The target is a SAM-dependent methyltransferase from Actinomycetes.

Target sequence: MTATAANYVWLDERYPALAEAYCFTLVHNLPPSDLLARRRGQTEPSQTGTAAIADSAFDRPGRSDNARQFIAMTTVGDRTLLLEPNGYLGVTEEEALSTSAGTRWVSHFVNINGLDSFLWAEDTAKRLTFEPGLPDHRWRTTPDELLDAMHHSGFQFWDETSDTAEPVATEAAFALAEHLTGVRITPELLQDTTFVCGSAEIR

Starting binder: MTMKQIRFRLLRIILKYLPPESLEEFLEKTYELAIKVKTLEEVKEVLEFELELFVELSGDNEEAVEEFRKVVEEDFKEFLEDYQ

Predicted structure:
């Protein structure tokens, strides 16, 4: 049974504050300490659970220079999970592509603006990028072979005459990321993990 | 009202009124700014920029601009009232 949006409806229910603005990255072949080093990161105290790291990320008033992004990391299987409450490093092409050297990098994001984004990069090369809320516009790099996986994940494709209901794009993005990485994100992972925290350079 | 609903309505409008080249330009010019938004003040600034760009790309189409402006002004106001 492959993942679908239904497997991820718990995020908005259990973590509504986080669900409004986040970036999740799953990266192969780049441990947390190496990832932090690539981003010229500064270590911060570890924290347990996403409620704490979301508070840390959202409680940063007066960080006006915006040159640094709060990040939280853990190992899940053979992947590093990079979680950015209210962040965007994982879907910023210049930052993500350069950091992805020697890796397989899968990120997806939503922010308070209601914008979403999905990025798959491998070894500095962009493989797939699209907006989960507008999957029809894969005009940049989406190969046709992934269309079946995207439909199975639960993305809702627009057509010219359709007035479709709001899609479950956020949940579908988690399902597609699981398809690409083999890693399922669970409420228990988000609640019980002690994250390696820090701040990373972004431009 | 949520920002996801607002974005959905705006996407419908740009798909309805913008030809492919203008749609591409709209998405390209707005993506970098919109992705970096972290605050409600920044949301408002991006929406205002998007309206200005849409006026330009739609060729000042009165019907299209009216639809877009209503979302940016009226729906966003409703969002702010609900957000608290």
């Amino acid at each position: 049974m492959t993942a679908t949006a239904a497997n991820y409806v718990w995020l908005d229910e259990r973590y509504p504050a986080l669900a409004e603005a986040y970036c999740f990255t799953l990266v192969h072949n780049l441990p947390p300490s190496d990832l932090l080093a690539r981003r010229r990161g500064q270590t911060e105290p570890s924290q347990t659970g996403t409620a704490a790291i979301a508070d840390s990320a959202f409680d940063r008033p007066g960080r006006s220079d915006n040159a640094r992004q709060f990040i939280a990391m853990t190992t899940v299987g053979d992947r590093t999970l990079l979680l950015e409450p209210n962040g965007y490093l994982g879907v910023t092409e210049e930052e993500a592509l350069s950091t992805s050297a020697g890796t397989r990098w899968v990120s997806h994001f939503v922010n308070i603006n209601g914008l979403d984004s999905f990025l798959w990069a491998e070894d500095t090369a962009k493989r797939l990028t699209f907006e989960p809320g507008l999957p029809d516009h894969r005009w940049r790099t989406t190969p046709d072979e992934l269309l079946d996986a995207m439909h199975h994940s639960g993305f809702q494709f627009w057509d010219e005459t359709s007035d479709t209901a709001e899609p479950v794009a956020t949940e579908a993005a988690f399902a597609l990321a699981e398809h690409l990485t083999g890693v399922r994100i669970t409420p228990e992972l988000l609640q019980d993990t002690t994250f390696v925290c820090g701040s990373a350079e972004i431009r | 009202m949520t920002m996801k609903q607002i974005r959905f309505r705006l996407l419908r409008i740009i798909l309805k009124y913008l030809p492919p080249e203008s749609l591409e330009e709209f998405l390209e010019k707005t993506y970098e700014l919109a992705i970096k938004v972290k605050t409600l003040e920044e949301v408002k600034e991006v929406l205002e920029f998007e309206l200005e760009l849409f006026v330009e790309l739609s060729g000042d189409n009165e019907e299209a601009v009216e639809e877009f402006r209503k979302v940016v002004e009226e729906d966003f106001k409703e969002f702010l009232e609900d957000y608290q």

Every structure and every change in binding described here is computed, not measured.

Problem: Consider Y31F, in the binder's second helix, where Tyr31 touches and hydrogen-bonds to the target's Ser117. Does it raise, lower, or preserve predicted binding?

Solution: It preserves it, and the starting binder remains the working design. Phe31 lacks the hydroxyl but rests against the target's Leu115 and Ser117, so the hydrogen bond appears dispensable.

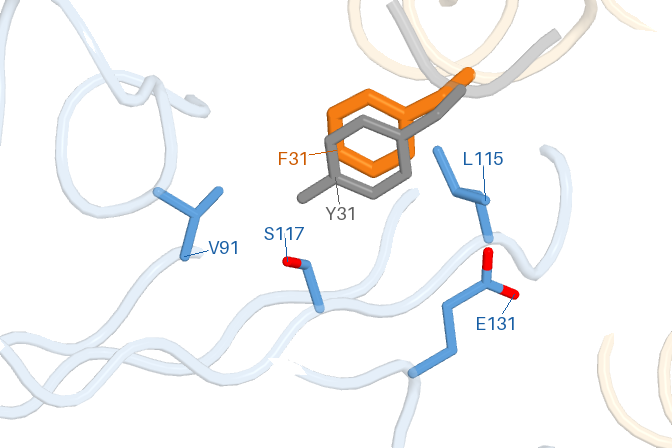
Y31F beside the target's Leu115 and Ser117, with the old side chain gray, the new one orange and target residues blue. Each close-up shows one of several predicted models, with close polar atoms joined by dashes; the text follows the consensus of the predictions, so the two can differ.

Problem: Can you tell me whether K38S+V43L improves predicted affinity? The binder's loop residue Lys38 hydrogen-bonds to the target's Gln69 and Asn86 and lies against Tyr88. Val43, in the third helix, touches the target's Ile112 and Asn113.

Solution: No, predicted affinity drops, and the variant is set aside. Ser38 only grazes the target, and the larger Leu43 keeps Asn113 but loses Ile112. A looser fit against these target loops may be responsible, though neither mutation can be singled out.

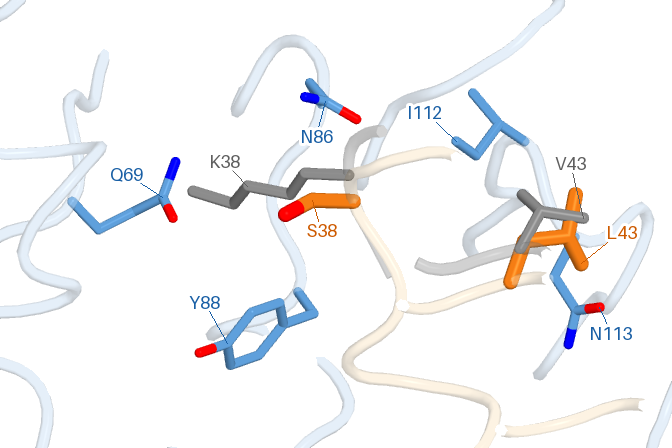
K38S+V43L with the target's Gln69, Asn86, Tyr88, Ile112 and Asn113.

Problem: Is K38H likely to hurt the interaction? It replaces the same lysine, which meets the target's Gln69, Asn86 and Tyr88.

Solution: No, the predicted interaction stays about the same, so the working design stands. His38 gives up the target's Gln69 but bonds to the backbone of Asn86 and still touches Tyr88. The long, charged side chain seems unnecessary.

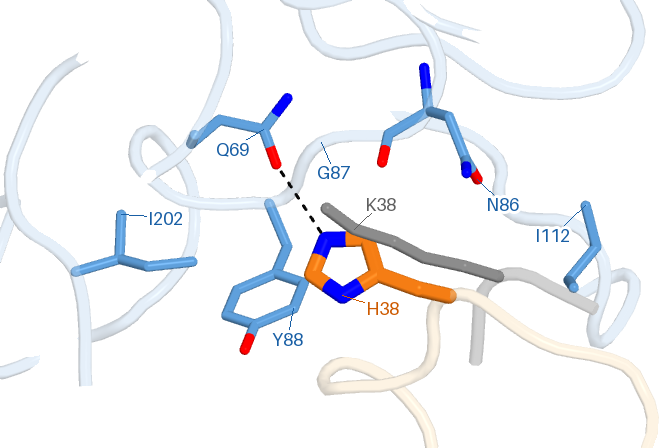
K38H near the target's Gln69, Asn86 and Tyr88.

Problem: Would ordering I35Q give me a better binder? Ile35 ends the second helix, nestling against the target's Val91, Phe109 and Leu115 while its backbone bonds to Asn111.

Solution: No, the prediction is an equivalent binder, and Ile35 stays. Polar Gln35 retains the target's Phe109 and the bond to Asn111. A backbone bond needs no particular side chain, which may explain the tolerance.

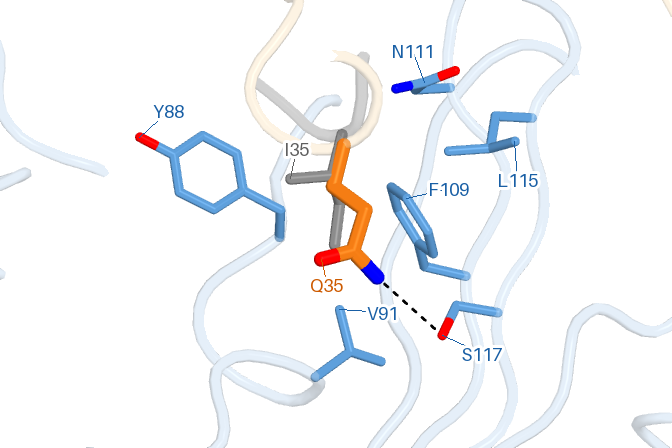
I35Q among the target's Val91, Phe109, Asn111 and Leu115.

Problem: What happens to predicted affinity when Q5I is introduced? Gln5, in the first helix, just brushes the target's Glu166.

Solution: It holds steady, and the mutation is not kept. Ile5 meets the target's Pro167, a suitable nonpolar partner, but the contact is probably too peripheral to matter.

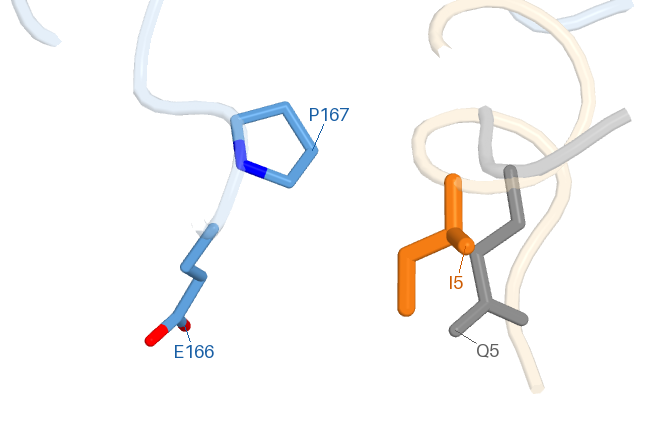
Q5I beside the target's Glu166 and Pro167.

Problem: Should I expect L27V to leave binding intact, or change it? Leu27, in the second helix, lies just within reach of the target's Glu131, Leu134 and Trp139.

Solution: Expect it to stay intact, with no update to the working design. The shorter Val27 only skims the target's Trp139. Trimming such a loosely engaged side chain apparently costs little.

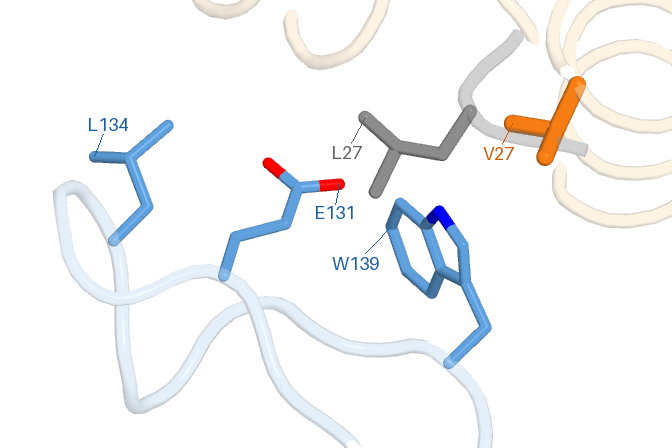
L27V near the target's Glu131, Leu134 and Trp139.

Problem: Consider K38D, which reverses the charge of the binder residue facing the target's Gln69, Asn86 and Tyr88. Does predicted binding rise, fall, or hold?

Solution: It holds, and Lys38 remains. Asp38 leaves those partners and forms a salt bridge with the target's Arg63, which plausibly makes up for them.

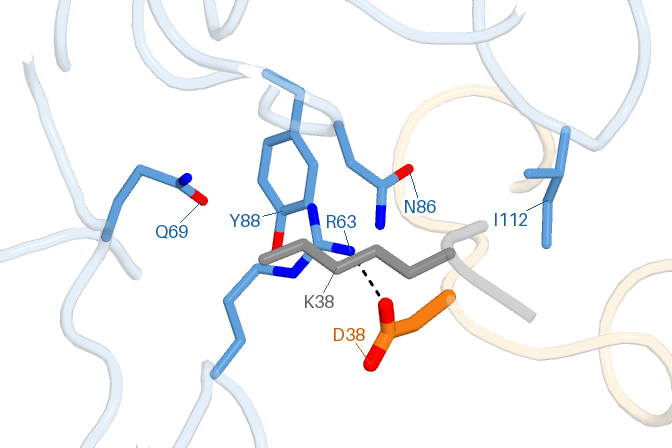
K38D with the target's Arg63, Gln69, Asn86 and Tyr88.

Problem: Could you tell me whether E24R improves predicted affinity? Glu24, in the second helix, makes only glancing contact with the target's Trp139.

Solution: Yes, predicted affinity improves, and E24R enters the working design. Arg24 lies against the target's His137. The binder's Arg7 trades the target's Asn113 for a salt bridge with Glu131, and the binder's Leu11 and Leu27 settle against that same loop. Positive charge may suit this acidic stretch better than negative, although no single contact clearly explains the gain.

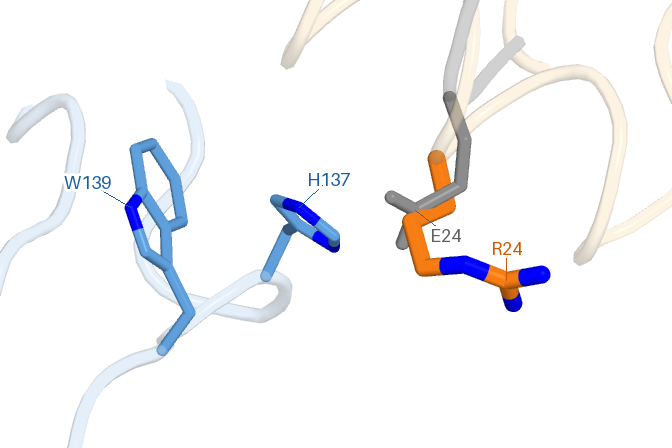
E24R beside the target's His137 and Trp139.

Problem: Is L11F likely to hurt the interaction? Leu11, in the first helix, touches the target's Glu131, Leu134 and Trp158.

Solution: No, the predicted interaction is much the same, and Leu11 stays. Phe11 covers the target's Gly133, Leu134 and Trp158, while the binder's Arg7 returns from Glu131 to Asn113. This largely nonpolar patch seems to accept a ring without rewarding it.

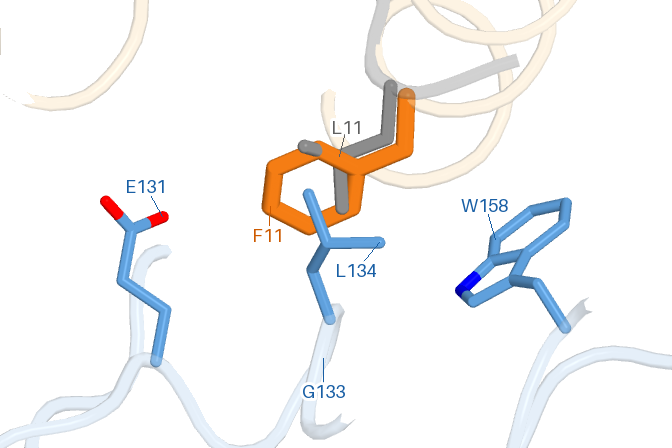
L11F with the target's Glu131, Gly133, Leu134 and Trp158.

Problem: Would ordering L15Y+K38Q give me a better binder? Leu15, in the first helix, rests on the target's Leu134 and Trp158, and Lys38 meets the target's Gln69, Asn86 and Tyr88.

Solution: No, an equivalent one is predicted, so neither mutation is kept. Tyr15 and Gln38 retain those partners, and Gln38 adds hydrogen bonding to the target's Asn86. Both seem to do the jobs of the residues they replace.

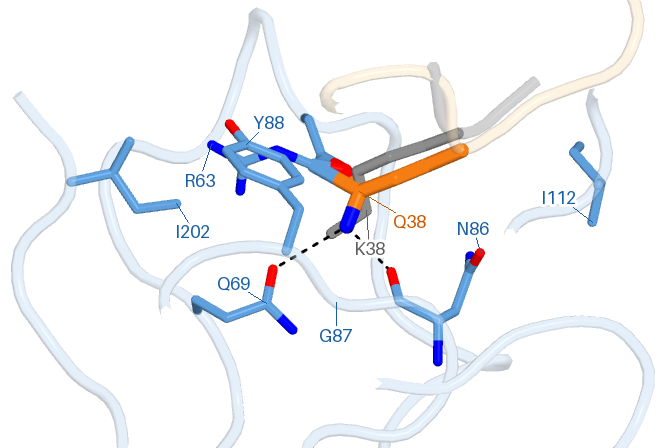
K38Q near the target's Gln69, Asn86 and Tyr88.

Problem: What happens to predicted affinity with R12K+K38H? Arg12, in the first helix, leans on the target's Trp158 and hydrogen-bonds to Thr164. Lys38 still faces the target's Gln69, Asn86 and Tyr88.

Solution: It falls, and the working design is unchanged. Lys12 keeps the target's Trp158 but loses Thr164, while His38 keeps Asn86 and Tyr88 but loses Gln69. K38H alone was neutral in the starting binder, so suspicion falls on R12K: lysine has the charge, but not arginine's broad hydrogen-bonding tip. The pairing leaves this unproven.

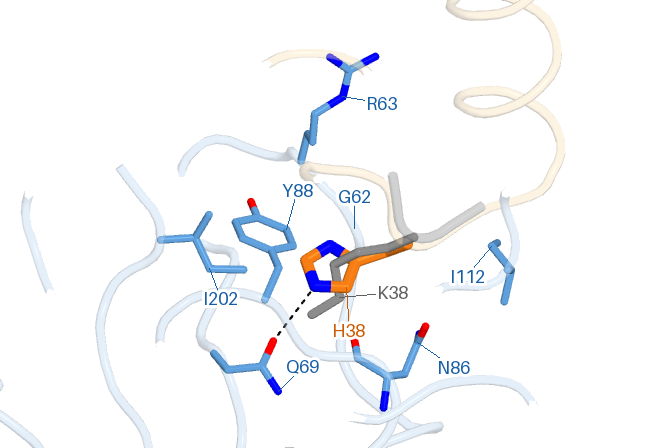
K38H with the target's Arg63, Gln69, Asn86 and Tyr88.

Problem: Should I expect M3T to leave binding intact, or change it? Met3, early in the first helix, lies against the target's Ile112 and Asn113.

Solution: Expect it to remain intact, and Met3 is retained. Thr3 keeps both contacts and hydrogen-bonds to the target's backbone at Ile112 and Gly114. Such bonds may merely replace those the loop makes with water.

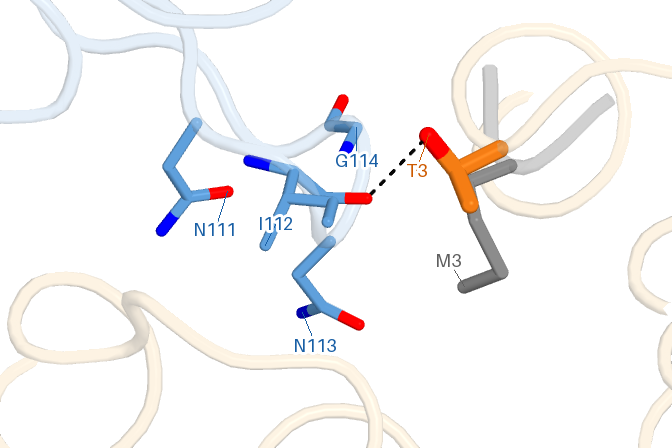
M3T beside the target's Ile112, Asn113 and Gly114.

Problem: Consider L11F+L15I. Both binder leucines touch the target's Leu134 and Trp158, and Leu11 also reaches Glu131. Does the pair raise, lower, or preserve predicted binding?

Solution: It preserves it, and is not adopted. Both new side chains still meet the target's Leu134 and Trp158, again suggesting a patch tolerant of different shapes. The binder's Arg7 parts from the target's Glu131, and Arg24 from His137, so neither contact looks essential.

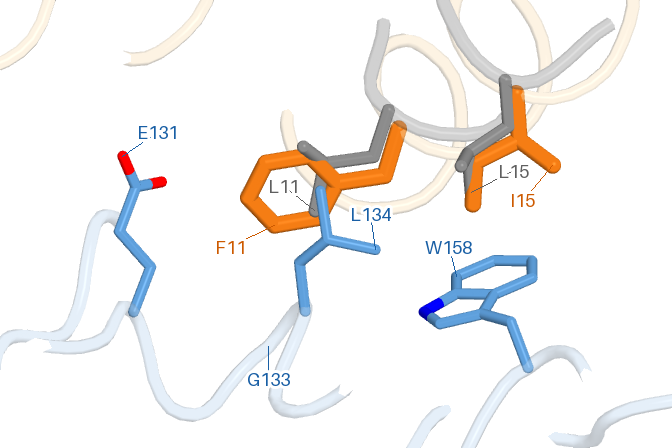
L11F+L15I with the target's Glu131, Gly133, Leu134 and Trp158.

Problem: Can you say whether L15E+K36S improves predicted affinity? Leu15 sits on the target's Leu134 and Trp158, and the binder's loop residue Lys36 touches the target's Tyr88.

Solution: Yes, predicted affinity improves, and both mutations join E24R in the working design. Glu15 keeps the target's Trp158 but not Leu134, and Ser36 keeps Tyr88. Along the first helix, Lys4, Gln5 and Leu11 gain the target's Val110, Pro167 and Gly133, respectively, while Phe8 and Leu11 leave Trp158. The helix may be seated better, but the mutated residues' own contacts do not explain the gain, and neither can take sole credit.

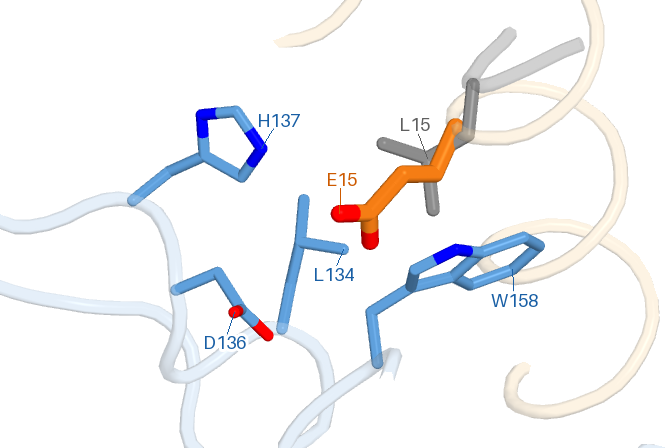
L15E near the target's Leu134, Asp136, His137 and Trp158.

Problem: Is E15V+V46S likely to hurt the interaction? Glu15 rests on the target's Trp158, and Val46, in the third helix, hardly reaches the target's Asn113.

Solution: Yes, it is predicted to hurt, and the variant is dropped. Val15 adds contact with the target's Leu134 and Ser46 hydrogen-bonds to Asn113, so the contacts offer no explanation. Valine is a poor helix former, and serine might weaken the binder's own packing; either could contribute.

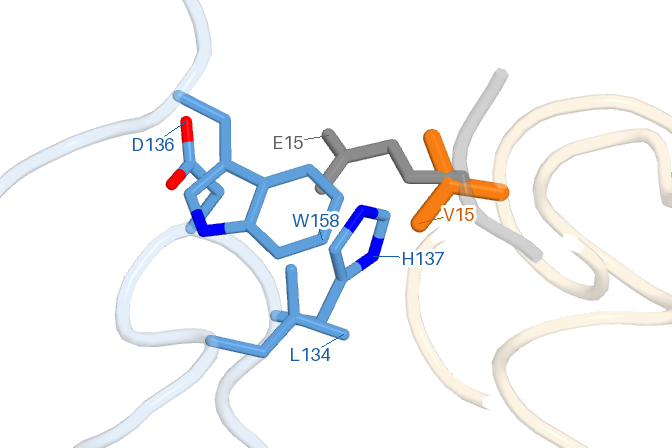
E15V near the target's Leu134 and Trp158.

Problem: Would ordering E15K give me a better binder? It reverses the charge of the binder residue lying on the target's Trp158.

Solution: No, an equivalent binder is predicted, and Glu15 stays. Lys15 touches the target's Leu134, Asp136 and Trp158. Negative charge therefore seems unnecessary here, perhaps because either side chain can lay its carbon stem against the tryptophan.

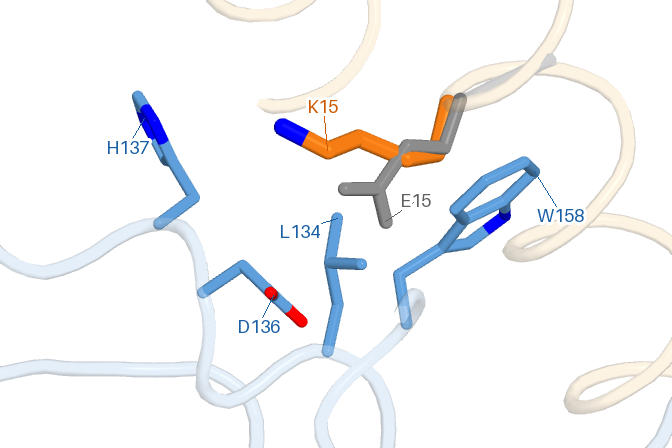
E15K with the target's Leu134, Asp136 and Trp158.

Problem: What happens to predicted affinity with L11S+R12L? Leu11 lies against the target's Glu131, Gly133 and Leu134. Arg12 touches the target's Trp158 and Thr161, bonds to their backbones and forms a salt bridge with Asp163.

Solution: It falls, and the variant is rejected. The binder shifts on the target, leaving Ser11 with only faint contacts and Leu12 with no lasting partner. Losing nonpolar bulk and a polar anchor together probably unseats the first helix, though their shares cannot be separated.

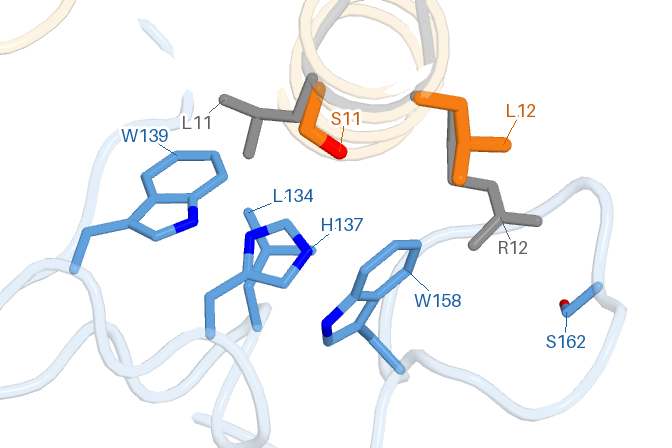
L11S+R12L near the target's Leu134, His137, Trp139 and Trp158, with the old binder laid onto the new pose.

The best design overall carries L15E+E24R+K36S. It is predicted to bind far better than the starting binder, and its interface is modelled with confidence.

Final binder: MTMKQIRFRLLRIIEKYLPPESLREFLEKTYELAISVKTLEEVKEVLEFELELFVELSGDNEEAVEEFRKVVEEDFKEFLEDYQ

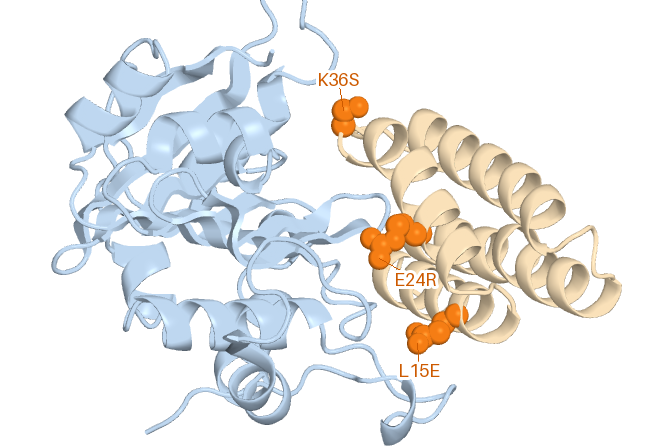
The final complex, with the target pale blue, the binder pale orange and the side chains that differ from the start as orange spheres.

The predictions favor a first helix with a sizeable nonpolar side chain at position 11, against the target's Gly133 and Leu134, and arginine at 12, reaching the target's Trp158, Thr161 and Asp163. They prefer arginine to glutamate at binder position 24, and favor Glu15 with Ser36 as a pair, although lysine serves equally at 15. Binder residues 34 and 35 hold the target's Asn111 through backbone bonds, while Met3 and Val43 meet the target's Ile112 and Asn113.

Binder positions 3, 5, 27, 31 and 35 accept the substitutions tried, and 38 accepts histidine, aspartate or glutamine, all without predicted gain. The combinations to avoid are those that replace Arg12, and those that pair K38S with V43L or E15V with V46S, though each penalty comes from a double mutation. An added hydrogen bond or nonpolar contact is not, by itself, enough to improve predicted binding to this target.